Side-chain substitutions in a minibinder against GTP cyclohydrolase 1

The starting design is a 67-residue minibinder that lays its first strand alongside a strand of its target, GTP cyclohydrolase 1 from Caldanaerobacter subterraneus subsp. tengcongensis.

Target: MIDKEKIKKAVREILEAIGEDPDREGLLETPDRVARMYEEIFSGLHTDVKDVIKIFQEDEHQEIILVKDIPLYSMCEHHLLPFIGVAHVAYLPRKGRILGLSKVARIVDVLSKRPQLQERLTSEIADTIMEAVNPLGVAVVIEAEHLCMTMRGVKKPGSKTVTSALRGIFRTDQKARAEVMALINSKR

Starting design: GSALYSITYDRAKEEYSISFKGDGKEKSAILNEDEMDEAVREQGMEPNRNFLFAQYFLEFLPGFFSR

A model of the two together, with the target as the first chain:
């Protein structure tokens, strides 16, 4: 459970420390708004990702399952500034064990709603799916822009980070890897 | 076996930061645009500024870090 009163006090102190007047009209509600926002954007800290998993048995399913363009919003733990982008999640089922399609996006959401690193987030999604359904392979690709790179230094937009986590057959078999990456990179 | 590949393009420096993590190993490099283009061409590929490009993950990054 997030302590909203403690967050409100800290935000007021931050405003004072940067030289603002926290009692001016535009800032009166800011501590409360930030506390409510943090309750939402860090809600994954207190959610066990295993609780969102639902598994089905589809004995005839033997093809790669891909969920593309999952919106991704997370907070970089270095500066508590956002990184924003998309996730693509693919796996090859073993013996017809599959996740509900909405649950793939839910796993991404729960793990993203924490202070994060993009590399760790990519690996955690892949490992969660490996543990949940024991697939033949998992491929997770995240493409994101980090506001700490956009807002700091020379402020040159267009900086992006792409990470991929490969498990099972997608790590070890070049042909399988080529197939899954072609699907991820396609329009559909 | 696990693998994590990363590409970051820093627009202000016009540099690529690339990395591999897997099987207890970590490797990385920082390449400017000309160095990145040359490294991509050395592997028989055409450079592409859209770095979510399947050939980079399929051929370039594994090849670059295989040494």
């Amino acid at each position: 459970m997030i302590d909203k009163e403690k967050i409100k006090k800290a935000v007021r102190e931050i405003l004072e420390a940067i030289g603002e007047d926290p009692d001016r009209e535009g800032l009166l509600e800011t501590p409360d708004r930030v506390a409510r926002m943090y309750e939402e954007i860090f809600s994954g800290l207190h959610t066990d990702v295993k609780d969102v998993i639902k598994i089905f048995q589809e004995d005839e399913h033997q093809e790669i399952i891909l969920v593309k363009d999952i919106p991704l919003y997370s907070m970089c733990e270095h500066h508590l500034l956002p990184f924003i982008g998309v996730a693509h999640v693919a796996y090859l089922p073993r013996k017809g064990r599959i996740l509900g399609l909405s649950k793939v996006a839910r796993i991404v959401d729960v793990l993203s709603k924490r202070p994060q690193l993009q590399e760790r987030l990519t690996s955690e999604i892949a490992d969660t799916i490996m543990e949940a359904v024991n697939p033949l392979g998992v491929a997770v690709v995240i493409e994101a822009e980090h506001l700490c790179m956009t807002m700091r230094g020379v402020k040159k937009p267009g900086s992006k980070t792409v990470t991929s986590a490969l498990r099972g057959i997608f790590r070890t078999d070049q042909k399988a890897r080529a197939e899954v990456m072609a699907l991820i990179n396609s329009k559909r | 076996g696990s693998a994590l590949y990363s590409i970051t393009y820093d627009r202000a420096k016009e540099e690529y930061s690339i990395s591999f993590k897997g099987d207890g190993k970590e490797k990385s490099a920082i390449l400017n645009e000309d160095e990145m283009d040359e490294a991509v061409r050395e592997q028989g590929m055409e450079p592409n500024r859209n770095f979510l490009f399947a050939q980079y993950f399929l051929e370039f990054l594994p090849g670059f870090f295989s040494r």

Binder A3, Y5, I7 and Y9 form backbone hydrogen bonds with target L166, S164, V162 and K160, while the binder's second helix rests against target V162, S164 and A178. All structures and binding outcomes here are computed, not measured.

Each step modifies the reference, the best design so far. Residues belong to the binder unless marked as the target's.

1. What does A3→H/S19→I/F57→M do? A3 pairs with target L166 and touches target R171, S19 grazes target E119, and F57 meets target V162 and S164. Result: a large predicted loss. The binder cannot be placed reliably, and no single substitution can be blamed.

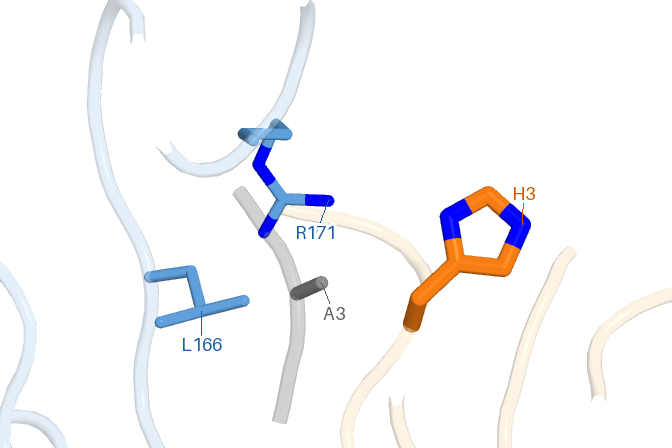
A3→H beside target L166 and R171, with the old side chain gray, the new one orange and target residues blue. Only one of the repeated predictions is pictured each time, with dashes for its possible hydrogen bonds; the text counts only contacts that most of the models share.

2. Does N32→T matter, when N32 in the third strand has no lasting target contact? Result: the variant is a poorer predicted binder. Its placement is uncertain, and the contacts offer no explanation.

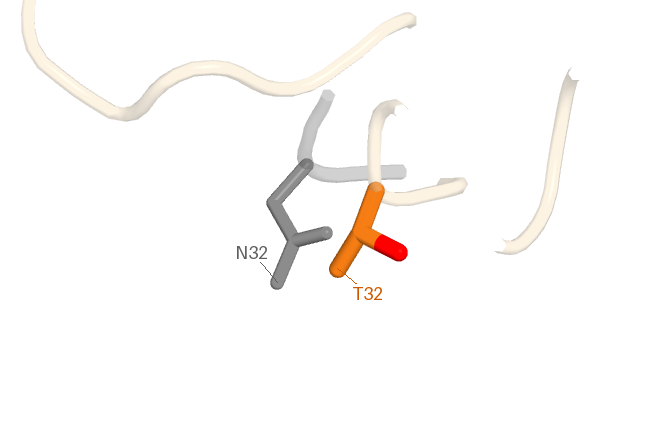
N32→T, with no target residue close enough to draw.

3. How does A12→S fare, in a loop that skims target V154 and K156? Result: probably a predicted loss. No dependable bound arrangement emerges to show why.

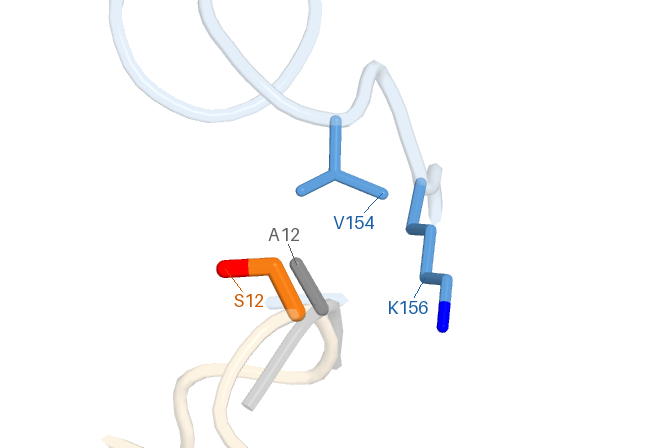
A12→S near target V154 and K156.

4. What follows from A3→W/I7→D/T8→D in the first strand? A3 and I7 pair with the target strand, and T8 hydrogen-bonds to target T161. Result: the modelled interaction gets much weaker. The binding position becomes unclear, possibly because aspartate is a poor strand former and two adjacent ones disturb the pairing.

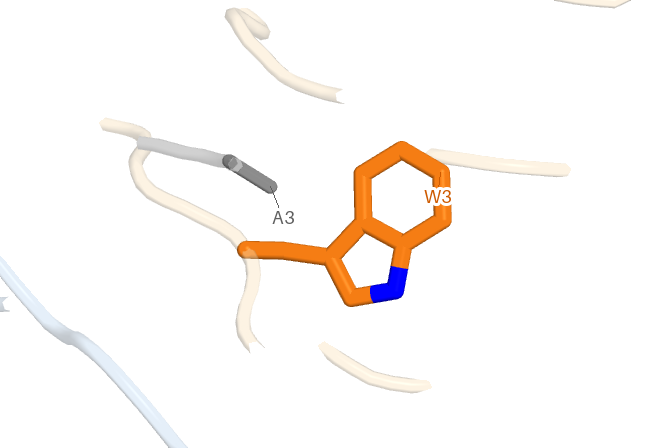
A3→W, with the old binder overlaid on the new pose and no target residue within drawing range.

5. What about L4→D/F53→D/A54→L? L4 lies against target E119, T122 and A165. Loop residue F53 and helix residue A54 brush target N185, and A54 also target M181. Result: a predicted gain, making this the reference. D4 forms a salt bridge with target R167, L54 reaches target E143, and L58 now meets target M181; D53 has no steady partner. Charge pairing and fuller helix packing may both contribute.

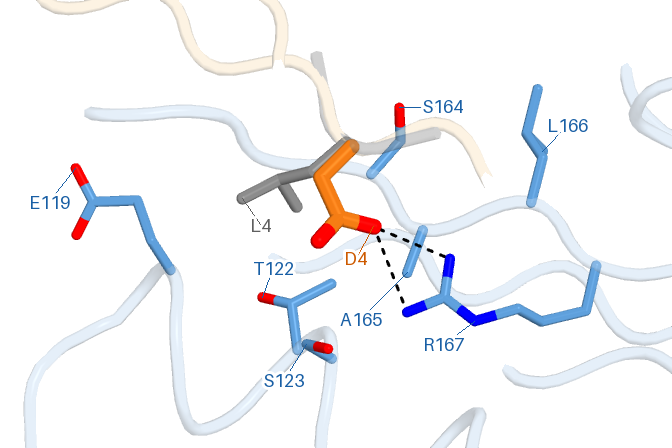
L4→D among target E119, T122, S123, A165 and R167.

6. How does E14→K/N50→D/L54→A compare? Of these, only L54 has a steady partner, target E143. Result: it is probably a poorer predicted binder. K14 stays free, D50 skims target G158, and A54 scarcely reaches target E143. Y9 also loses its backbone pairing with target K160. That and the shorter side chain at 54 could account for a loss.

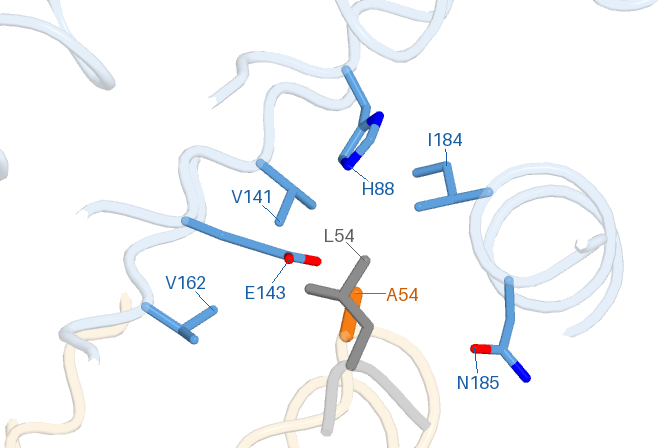
L54→A near target V141, E143 and I184.

7. What is the effect of S2→Q/Y9→F/R11→M? S2 contacts target R167 and R171, Y9 bonds to target S159 and K160, and R11 grazes the target loop around K156. Result: the set is predicted to be severely damaging. Without a trustworthy model of the complex, the cause stays open.

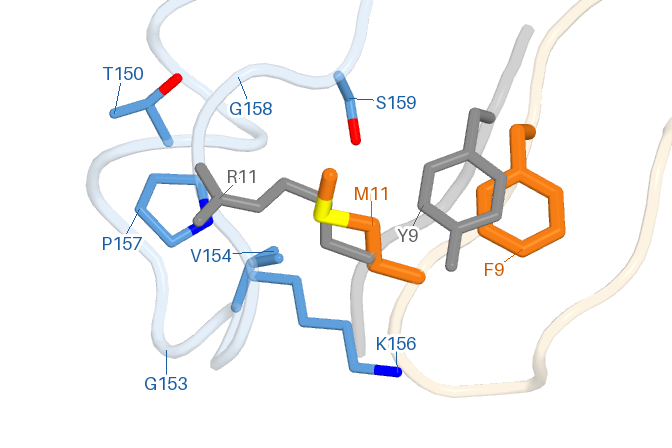
R11→M and Y9→F beside target V154, K156 and S159.

8. What happens with R11→A/L52→S/P62→I? R11 only brushes that target loop, L52 leans on target K160, and P62 in the second helix has no steady contact. Result: a large predicted gain, and a new reference. A11 nestles against target K156 and G158 and makes a backbone hydrogen bond to target S159. I62 meets target R177, while S52 makes only light contact. Elsewhere, D10 and L54 gain packing on target M149 and V141, and Q55 bonds to the backbone of target A178. A small residue at 11 may let the loops approach, and replacing proline may steady the helix, but their shares cannot be separated.

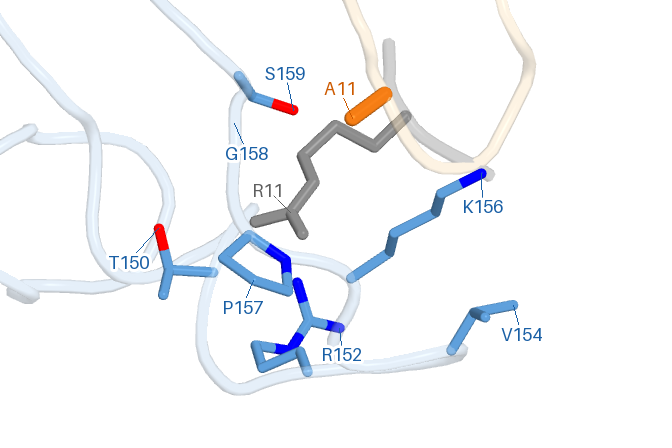
R11→A beside target K156, G158 and S159.

9. Where does A11→K/D53→F/Q55→H lead? A11 sits against target K156. D53 now hydrogen-bonds to target N185, and Q55 engages target A178, M181 and N185. Result: a far poorer predicted binder. K11 puts a positive charge beside target K156, while F53 and H55 lose the hydrogen bonds to the target helix. Repulsion and lost polar contacts likely add up.

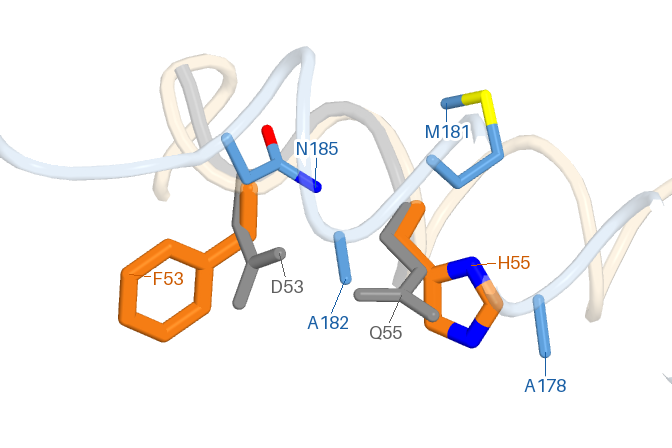
Q55→H and D53→F facing target A178, M181, A182 and N185.

10. What does D4→L/N32→S/Q55→E change? D4 bonds to target S123 and R167, N32 has no partner, and Q55 bonds to the backbone of target A178. Result: the modelled interaction gets weaker. L4 regains its original packing but gives up the salt bridge. E55 keeps its packing without the hydrogen bonds; unlike glutamine, charged glutamate cannot donate one to a backbone carbonyl. Either change could explain the loss.

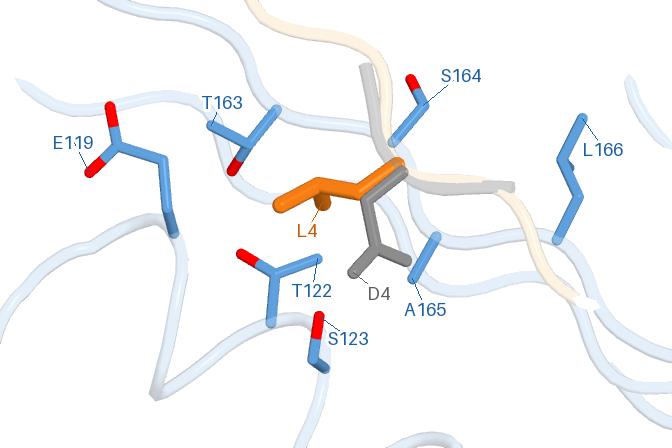
D4→L among target E119, T122, S123 and A165.

11. How does the interface respond to F51→N/S52→D/L54→F? F51 covers target K160 and V162, S52 lies near target E143 and K160, and L54 touches target V141, E143 and V162. Result: a predicted loss. N51 retains little contact. D52 pairs with target K160 but approaches the like charge of target E143, and F54 adds target H88. Lost packing at 51 and repulsion at 52 may outweigh the additions.

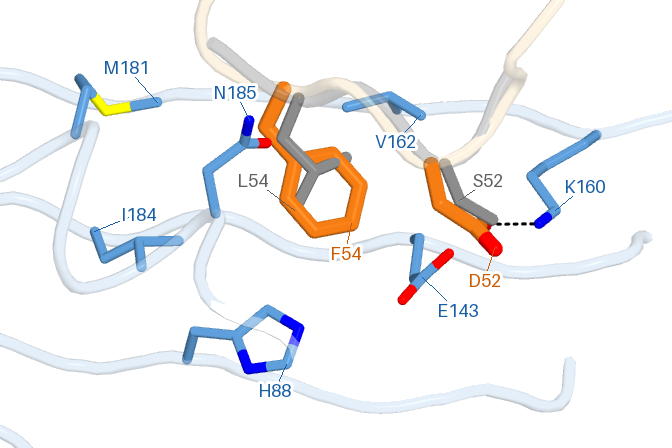
L54→F and S52→D near target H88, E143, K160 and V162.

12. What comes of S6→I/I7→A/L54→A? S6 grazes target E119 and T163, while I7 and L54 both press on target V162. Result: the combination is predicted to be damaging. I6 gains packing against target E119 and T163, but both alanines keep only backbone hydrogen bonds. Less nonpolar cover around target V162 is a plausible cause, and step 6 also hints that position 54 needs bulk.

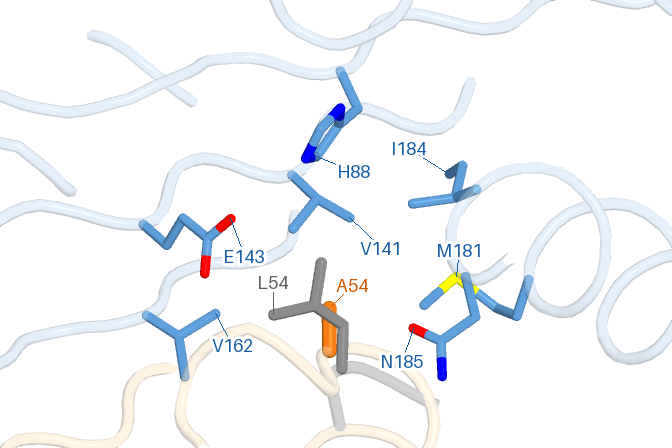
L54→A facing target V141, E143 and V162.

13. What does T8→D do alone? T8 touches target M149 and hydrogen-bonds to target T161. Result: the modelled interaction probably gets weaker. D8 holds target T161 but loses target M149, and backbone bonds from A3 and Y9 to target R167 and S159 disappear. Branched threonine may suit this strand better.

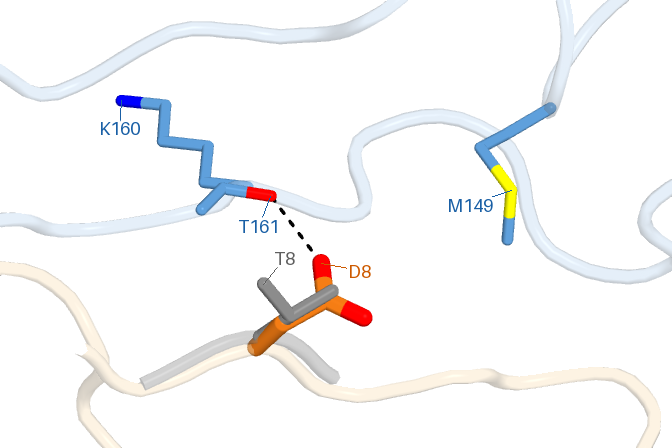
T8→D beside target M149, K160 and T161.

14. And A11→Q, where alanine lies against target K156 and G158? Result: it is predicted to be tolerated, with about equal binding, and the reference stays. Q11 keeps the backbone bond to target S159 but loses the packing, while D10 gains a salt bridge with target K155, perhaps compensating. Small size at 11 therefore seems optional.

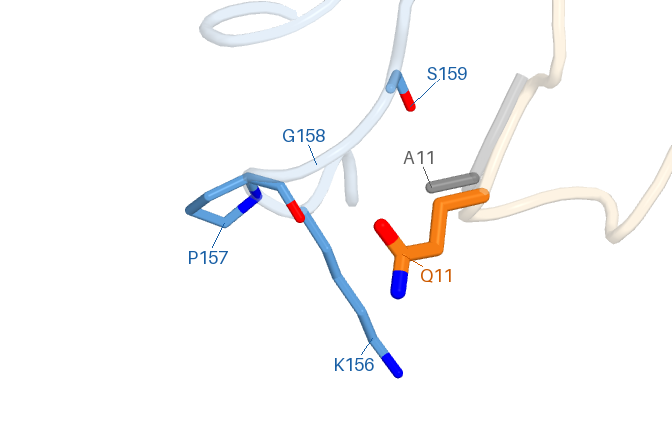
A11→Q along target K156 to S159.

15. How does A3→W/N50→Y/Q55→A perform? A3 touches target R171, N50 is free, and Q55 bonds to the target helix. Result: this is a poorer predicted binder. W3 preserves strand pairing and adds packing on target L166, and Y50 finds no partner. A55 merely touches target N185, so its missing hydrogen bonds are a likely contributor.

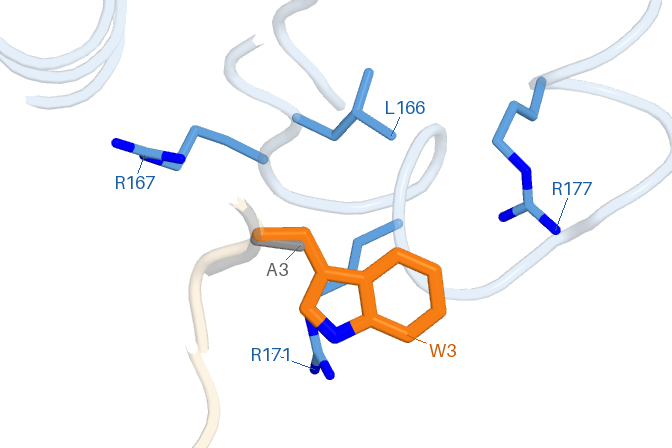
A3→W among target L166, R167, R171 and R177.

16. What does G1→E/D4→S/I7→Y bring? G1 skims target G168, D4 bonds to target S123 and R167, and I7 rests on target V162. Result: a predicted loss. E1 adds a backbone bond to target G168 and Y7 retains target V162, but S4 makes only glancing contacts. As in step 10, the missing salt bridge is a reasonable suspect.

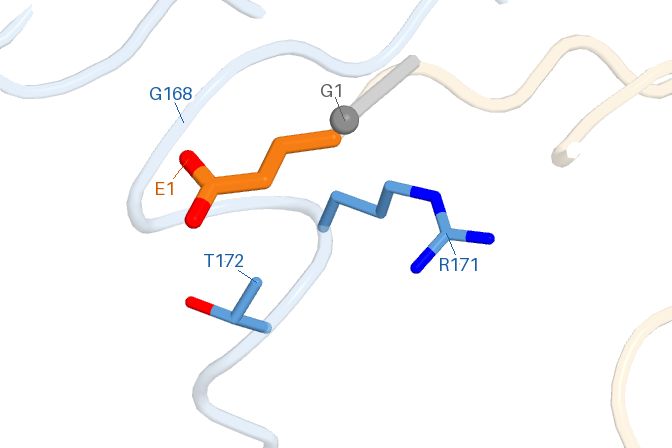
G1→E near target G168, R171 and T172.

17. Does F57→Q make a difference? In the reference, this helix residue no longer has a steady target contact. Result: the modelled interaction gets stronger, and the substitution is kept. Q57 only brushes target V162, so direct contacts do not explain the gain.

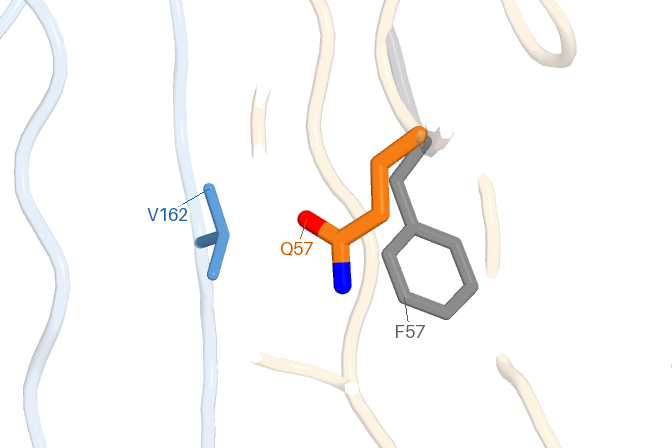
F57→Q near target V162.

The best design overall comes from step 17 and is a far better predicted binder than the start, with a confidently modelled interface. It carries L4→D/R11→A/L52→S/F53→D/A54→L/F57→Q/P62→I.

Final design: GSADYSITYDAAKEEYSISFKGDGKEKSAILNEDEMDEAVREQGMEPNRNFSDLQYQLEFLIGFFSR

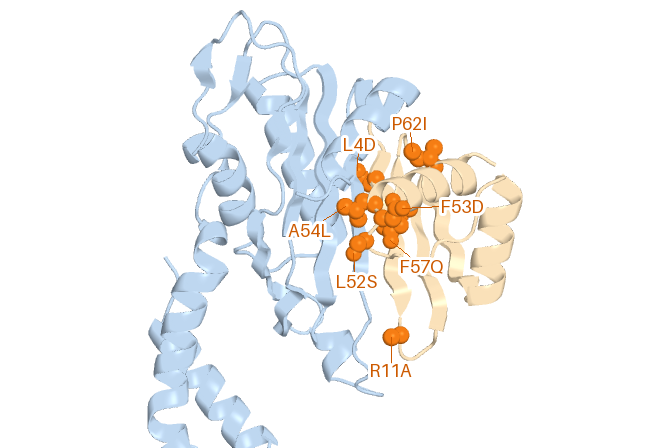
The final complex, with the target pale blue, the binder pale orange and side chains that differ from the start as orange spheres.

The predictions favor a binder strand paired with the target through positions 3, 5, 7 and 9. Along it, they prefer aspartate at 4 for target R167 and S123, a substantial nonpolar side chain at 7 for target V162, and probably threonine at 8. Beside target K156, neutral alanine or glutamine suits position 11.

Around the second helix, they favor hydrophobic bulk at 51 and 54 over target V162, with L58 and I62 extending the packing. D53 and Q55 supply hydrogen bonds to the target helix, and glutamine is preferred to phenylalanine at 57.

The predictions argue against aspartates at 7 and 8, positive charge beside target K156, negative charge beside target E143, and trimming positions 54 or 55 to alanine. Most of these preferences are inferred from substitutions made together.